A phenylalanine on one strand of the target, a bacterial CENP-V/GFA domain-containing protein, lay within a largely nonpolar site bordered by proline-rich loops. A 78-residue helical minibinder met this site with its first and second helices. None of these binders was made or assayed, so every structure and outcome here is computed.

Target sequence: MSDLEGGCACGSVRYKITQPPIAVGVCHCRQCQYSSGGGPNYVALAPRTAFELTKGYPKGFKSAGGSGSDVERVFCPECGTPLYSDPASMPFLAVKVGSLDDPSALSPAMHIWTAEAPPWHQMTPGLPAFPQGPPG

Starting binder: GLEDASEEEIEELKKILQIFFMYMWWVLEKNPDISRDQMEIFMDLFVELQQTDDLETKRKLVDEAIEEFEEFLESARQ

Predicted complex (target, then binder):
């Protein structure tokens, strides 16, 4: 089991993930569309203990949700590359797969929040797709 | 049950376990007072499952992860 490595496009911020992601998915919600520039968010959930910054100092933007959990969106301040989201109340980070050195090392297992997708977001054939969160 | 699961069946169950994890996240976002304990145990089991080659051990880890998910559902009914 080798570490996954990643970072921003300019190289100023680097990280590694030392344990396998718990889940890999594609989120089509409106917030993910904003943070991905119109596409869905391809995300890998990593245990907090498995995530290490190895270079640089990323910047965060917190959404101060009134009743909900705070989520910090973390990005490179030099080039703007989105890196991960930090849902404060959860034991994992949501790493943007596009910031991995080799994103093809991972494969999504599902699509979620497809009800918020514009008609031109296409779903991977053969993967389960849920209009909102997955059913229990 | 799972005592008879093949390698291929285990790989399909791993995909289902990912969906269970996403469901736990969704429930916890809606119900912030529920403990994260089952989610953390489930995470540890899934990481170990990904690092294990022995089929019998894989079967046991999947069964344990499903049990933790069922316990999570029970605790969420409160």

Each variant was built from the working design, the best binder so far, and compared with it. All mutations were in the binder.

## Variant 1

I19W+Y23P was predicted to diminish binding. On the first helix, Trp19 traded the target's Phe130 and Pro134 for Pro128 and a hydrogen bond to the Ala109 backbone. Tyr23 had lain along the target's tail, Pro134 to Gly136, whereas Pro23 only grazed Pro134. Proline lacks a backbone NH and may also have strained the helix.

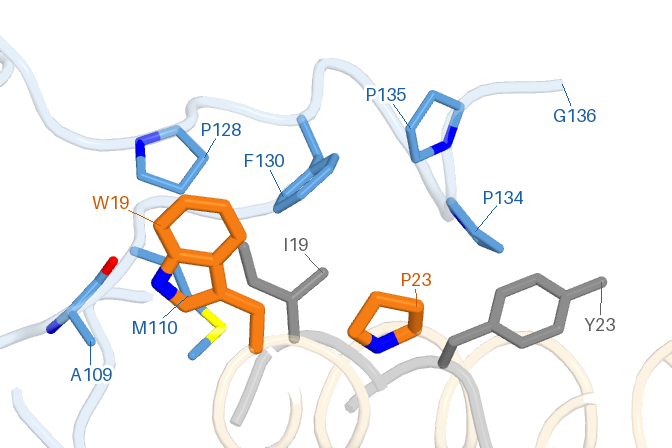
I19W+Y23P near target Pro128, Phe130 and Pro134, with old side chains gray, new ones orange and target residues blue. Throughout, dashed lines are the polar contacts of just the one model drawn; the description keeps to bonds found in a majority of the models.

## Variant 2

E40K+M43Q was predicted to destabilize the complex severely. On the second helix, Lys40 lost the target's Pro91, and Gln43 scarcely reached it, where Met43 had covered Ile22, Pro47 and Pro91. The binder shifted, perhaps because a polar amide suited that nonpolar patch poorly.

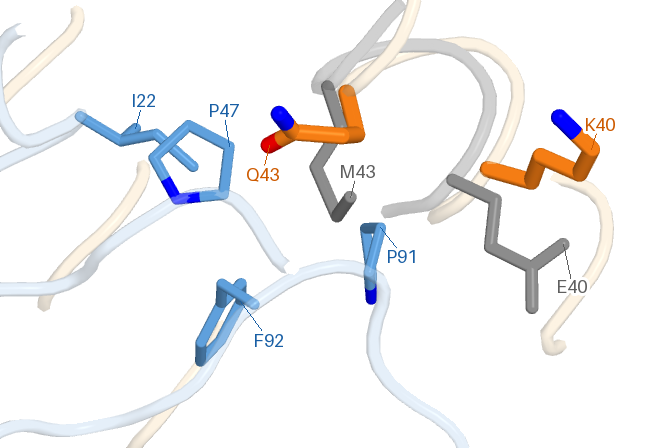
E40K+M43Q near target Ile22, Pro47 and Pro91, with the old binder laid onto the new pose.

## Variant 3

Q18F+I19V+Y23F+Q50F was expected to be a much weaker binder. No reliable pose emerged, so the cause stayed uncertain. Among other changes, Phe18 removed the amide of Gln18, which had hydrogen-bonded to the backbone of target Val24.

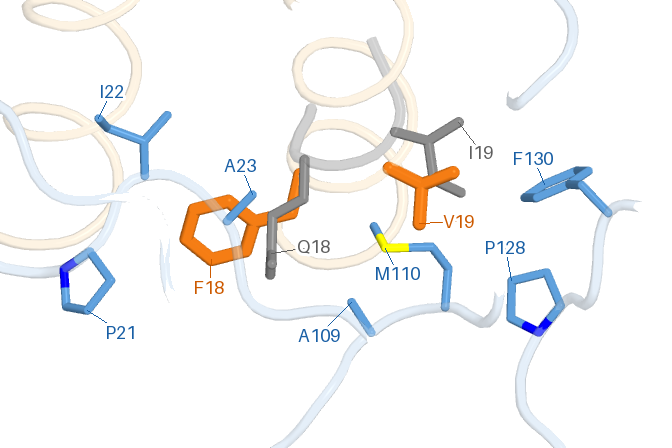
Q18F and I19V near target Ala23, Ala109 and Phe130, with the variant laid onto the earlier pose.

## Variant 4

F21Y+V47S was predicted to be highly damaging. Tyr21 kept the contacts of Phe21 with target Ile22, Leu45 and Phe92, while Ser47 loosened against target Gln19 and binder Leu28 left target Met90. These modest changes hardly explained the drop, though a hydroxyl among nonpolar side chains may have been costly.

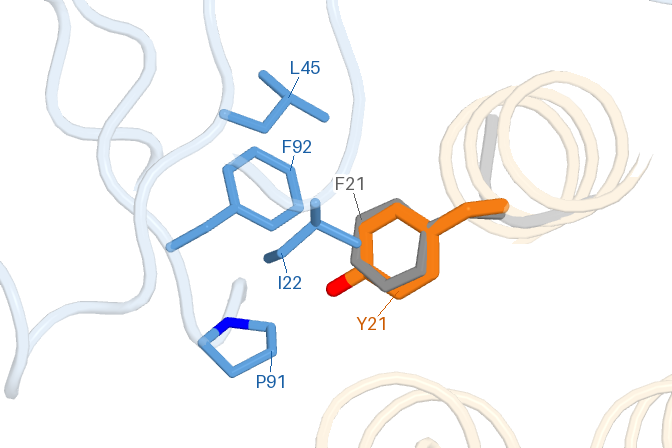
F21Y beside target Ile22, Leu45 and Phe92.

## Variant 5

Q18M+I19W was predicted to diminish binding sharply. Met18 still touched target Ala109 but lost Ala23 and the Val24 hydrogen bond, which a thioether cannot donate. Trp19 reached target Pro128 and Phe130 but left Pro134. Either mutation could have been responsible.

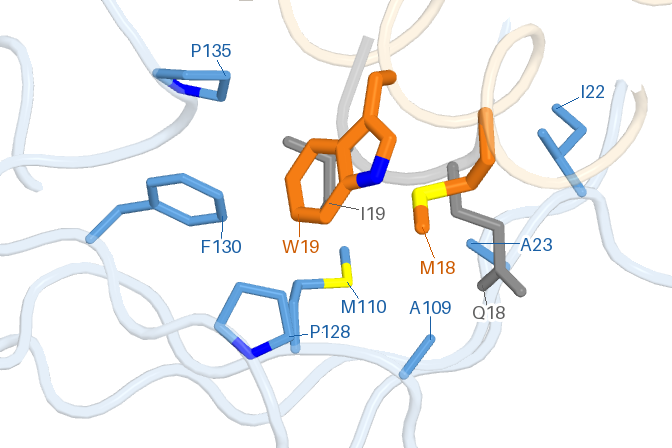
Q18M+I19W near target Ala23, Ala109, Pro128 and Phe130.

## Variant 6

V47R+Q50Y was predicted to be tolerated, with no clear gain. Arg47 and Tyr50 kept their predecessors' partners, target Gln19 and Pro20 respectively, although binder Gln51 slipped off Pro20. This loop apparently had room for larger side chains. The working design was retained.

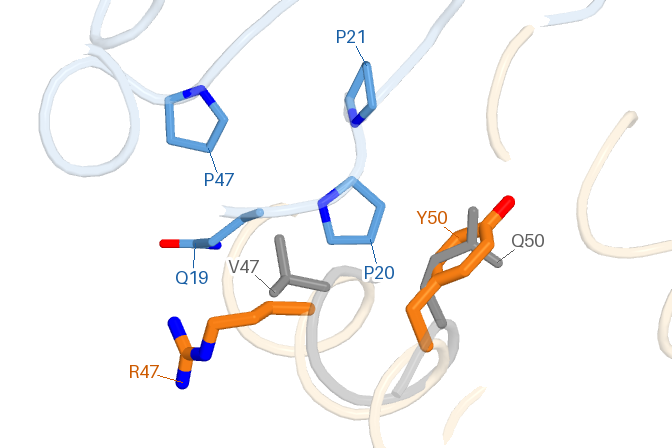
V47R+Q50Y beside target Gln19 and Pro20.

## Variant 7

With F21L+L28A+E40D+Q50M, the complex was predicted to be greatly destabilized. The binder could not be placed with confidence. The mutations removed the ring facing target Ile22, Leu45 and Phe92 and shortened the side chains facing Met90 and Pro91, so lost packing was a plausible cause.

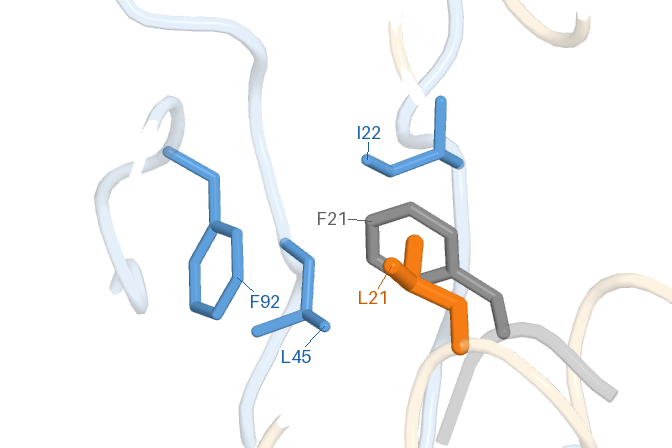
F21L beside target Ile22, Leu45 and Phe92.

## Variant 8

M43A+Q51R was expected to be a far weaker binder. Ala43 still met target Ile22 but fell short of Pro47 and Pro91, probably leaving a gap where methionine had been. Arg51 only brushed target Pro20, against which Gln51 had rested.

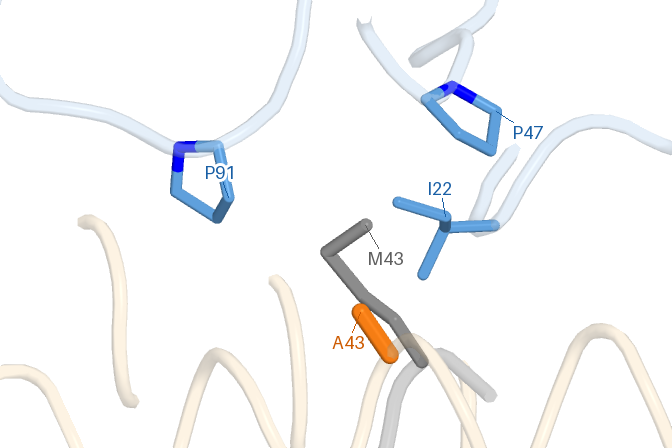
M43A beside target Ile22, Pro47 and Pro91.

## Variant 9

M22L+V47R was predicted to be very damaging. Met22 had bridged target Ala23, Leu45, Met110 and Pro134; the shorter, branched Leu22 held only Ala23 and Met110. Arg47 gained a hydrogen bond to target Gln19, while binder Arg36 lost one to target Ser89. Since V47R had been tolerated in variant 6, M22L was the likelier cause.

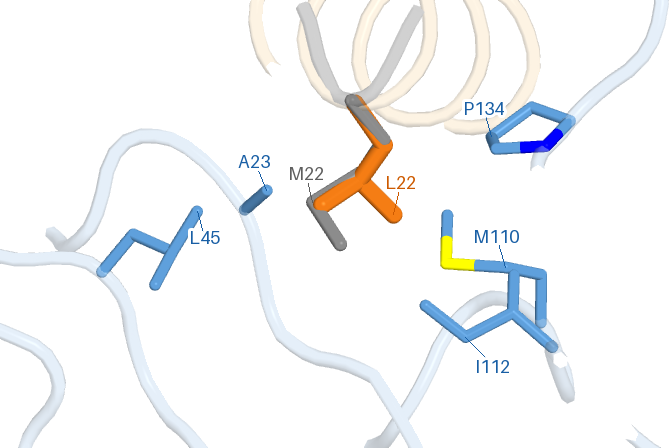
M22L among target Ala23, Leu45, Met110 and Pro134.

## Variant 10

For F21L+Q50M, binding was predicted to diminish steeply. As in variant 7, which shared both mutations, no dependable pose appeared. Position 50 had accepted tyrosine, so suspicion fell on leucine failing to replace the broad ring of Phe21, though this was not isolated.

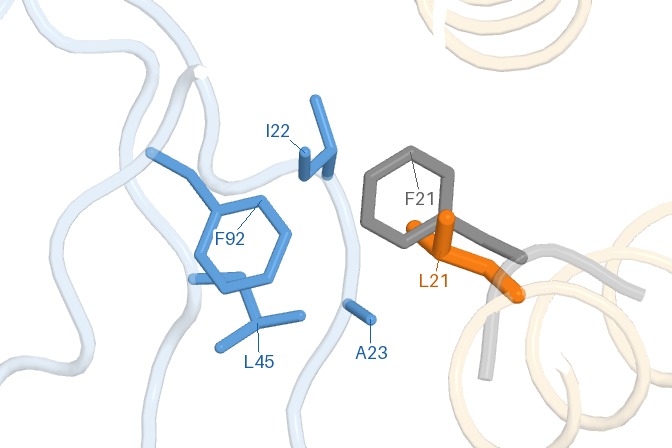
F21L near target Ile22, Ala23, Leu45 and Phe92.

## Variant 11

Q18M+I19V+W25F+E29D was predicted to destabilize the complex substantially. Met18 again lacked the hydrogen bond to target Val24, the smaller Val19 lost target Pro134, and Phe25 lost target Leu45. Asp29 left target Met90 and formed a backbone hydrogen bond with Ser67, which evidently did not compensate.

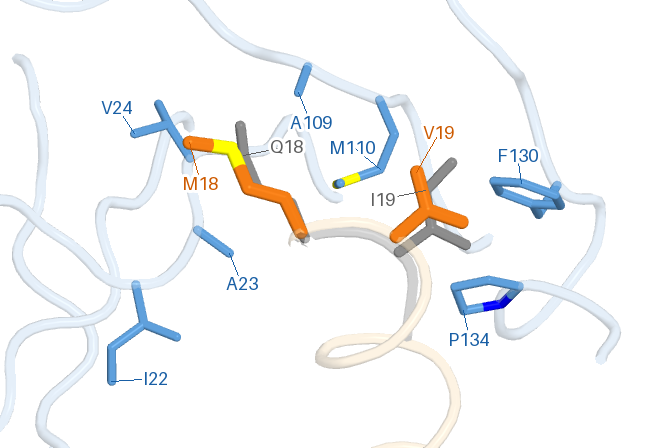
Q18M and I19V near target Val24, Ala109, Phe130 and Pro134.

## Variant 12

M43L+F46E was expected to be a much weaker binder. Leu43 preserved methionine's contacts and Glu46 still touched target Ile22, although binder Val47 and Gln51 left target Gln19 and Pro20. The contacts explained little, but replacing an aromatic ring with a charge beside isoleucine may have carried a desolvation penalty.

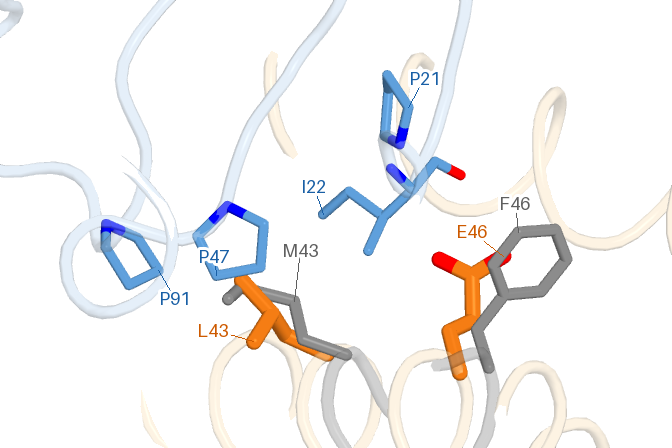
M43L+F46E beside target Ile22, Pro47 and Pro91.

## Variant 13

M22D+F46V was predicted to be severely damaging. The model offered no convincing pose. Aspartate put a short, charged side chain where Met22 had filled a nonpolar pocket, and valine removed the ring that had covered target Ile22; both could have contributed.

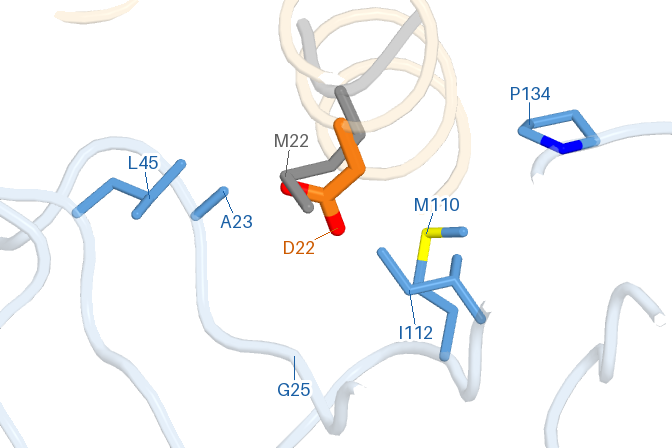
M22D among target Ala23, Leu45, Met110 and Pro134.

## Variant 14

W25L+R36T+E40I+M43V was predicted to diminish binding greatly. Thr36 lost the hydrogen bonds that the long Arg36 had made to target Ser89. Leu25 lost target Leu45 and Val43 lost target Pro47, while Ile40 stayed on target Pro91. Binder Gln18 also switched its hydrogen bond from target Val24 to Ile22, so no single cause stood out.

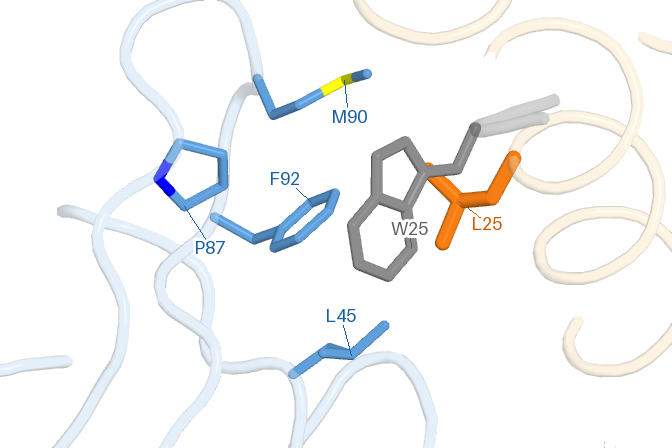
W25L near target Leu45, Met90 and Phe92.

## Variant 15

Q18I+M43R was predicted to be strongly destabilizing to the complex. Its pose remained unresolved. Isoleucine could not supply the side-chain hydrogen bond to target Val24, and arginine brought a charge to the nonpolar patch around target Ile22, either of which might have disrupted docking.

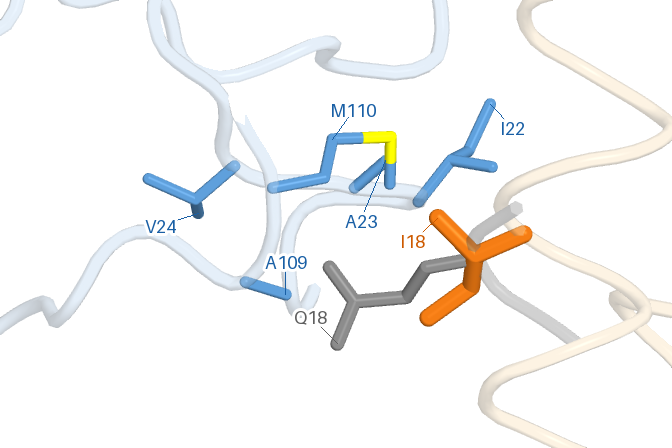
Q18I near target Ala23, Val24 and Ala109.

## Variant 16

Y23N+W25V+V47T+D63R was predicted to boost binding. Asn23 stayed against the target's tail and added a hydrogen bond to the Pro134 backbone, a plausible source of the gain. Val25 kept only target Phe92, suggesting that tryptophan's reach to Leu45 and Met90 was dispensable here. Thr47 still met target Gln19, and Arg63, on the third helix, made no lasting target contact. The individual effects could not be separated, and this became the working design.

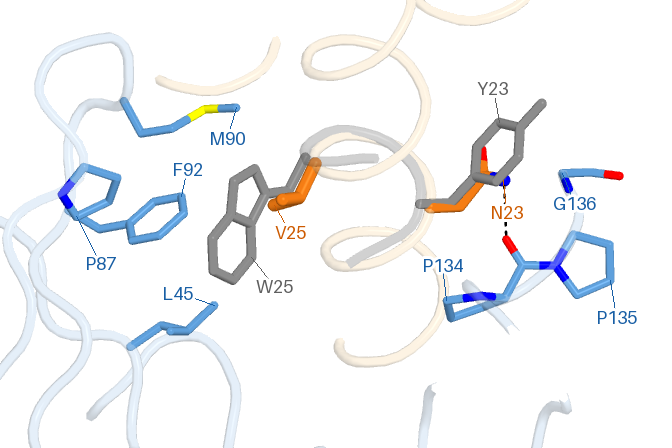
Y23N and W25V near target Phe92, Pro134, Pro135 and Gly136.

## Variant 17

Q51L+A65T was predicted to be advantageous. Leu51 lay against target Pro20 as glutamine had, perhaps matching its nonpolar ring better, and binder Gln50 gained a hydrogen bond to the target's Pro21 backbone. Thr65 stayed off the interface, though an indirect contribution was possible. Both mutations joined the working design.

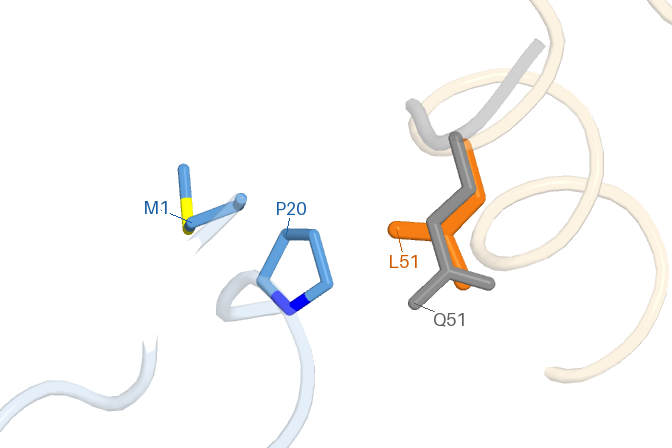
Q51L beside target Met1 and Pro20.

## Variant 18

L28M+E56K was predicted to leave binding essentially unchanged. Met28 took leucine's place against target Met90, and position 56 remained away from the target. Binder Arg36 lost its hydrogen bonds to target Ser89, settling against Pro91 and near the like-charged Arg48, apparently at little net cost. Neither mutation was kept.

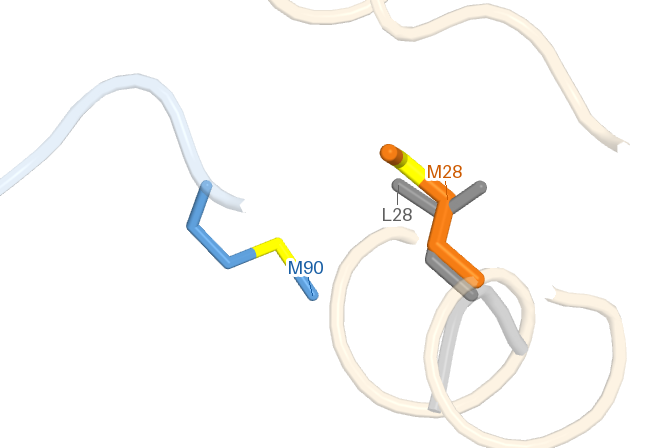
L28M beside target Met90.

## The final design

The best design was variant 17, carrying Y23N+W25V+V47T+Q51L+D63R+A65T. It was expected to be a much stronger binder than the starting design, and its interface was modelled with confidence.

Final binder: GLEDASEEEIEELKKILQIFFMNMVWVLEKNPDISRDQMEIFMDLFTELQLTDDLETKRKLVRETIEEFEEFLESARQ

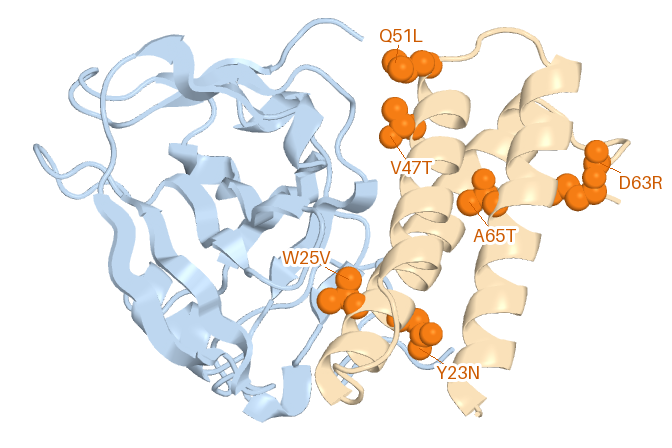
The final complex, with the target pale blue, the binder pale orange and side chains that differ from the start as orange spheres.

The predictions favored a nonpolar core on the binder: aromatic Phe21 against target Ile22, Leu45 and Phe92; long, flexible Met22 spanning target Leu45, Met110 and Pro134; Met43 over target Ile22, Pro47 and Pro91; and Phe46 on target Ile22. Binder Ile19 added packing against target Phe130 and Pro134.

Around that core, they favored amides at binder positions 18, 23 and 50, hydrogen-bonding to the target backbone at Val24, Pro134 and Pro21, and leucine at 51 against target Pro20. Valine sufficed at binder position 25, and positions 28 and 47 allowed some variety.

The changes to avoid were shorter, polar or charged side chains in the core, a nonpolar replacement for Gln18, and proline within the first helix. Because mutations always came in groups, these preferences remained inferences.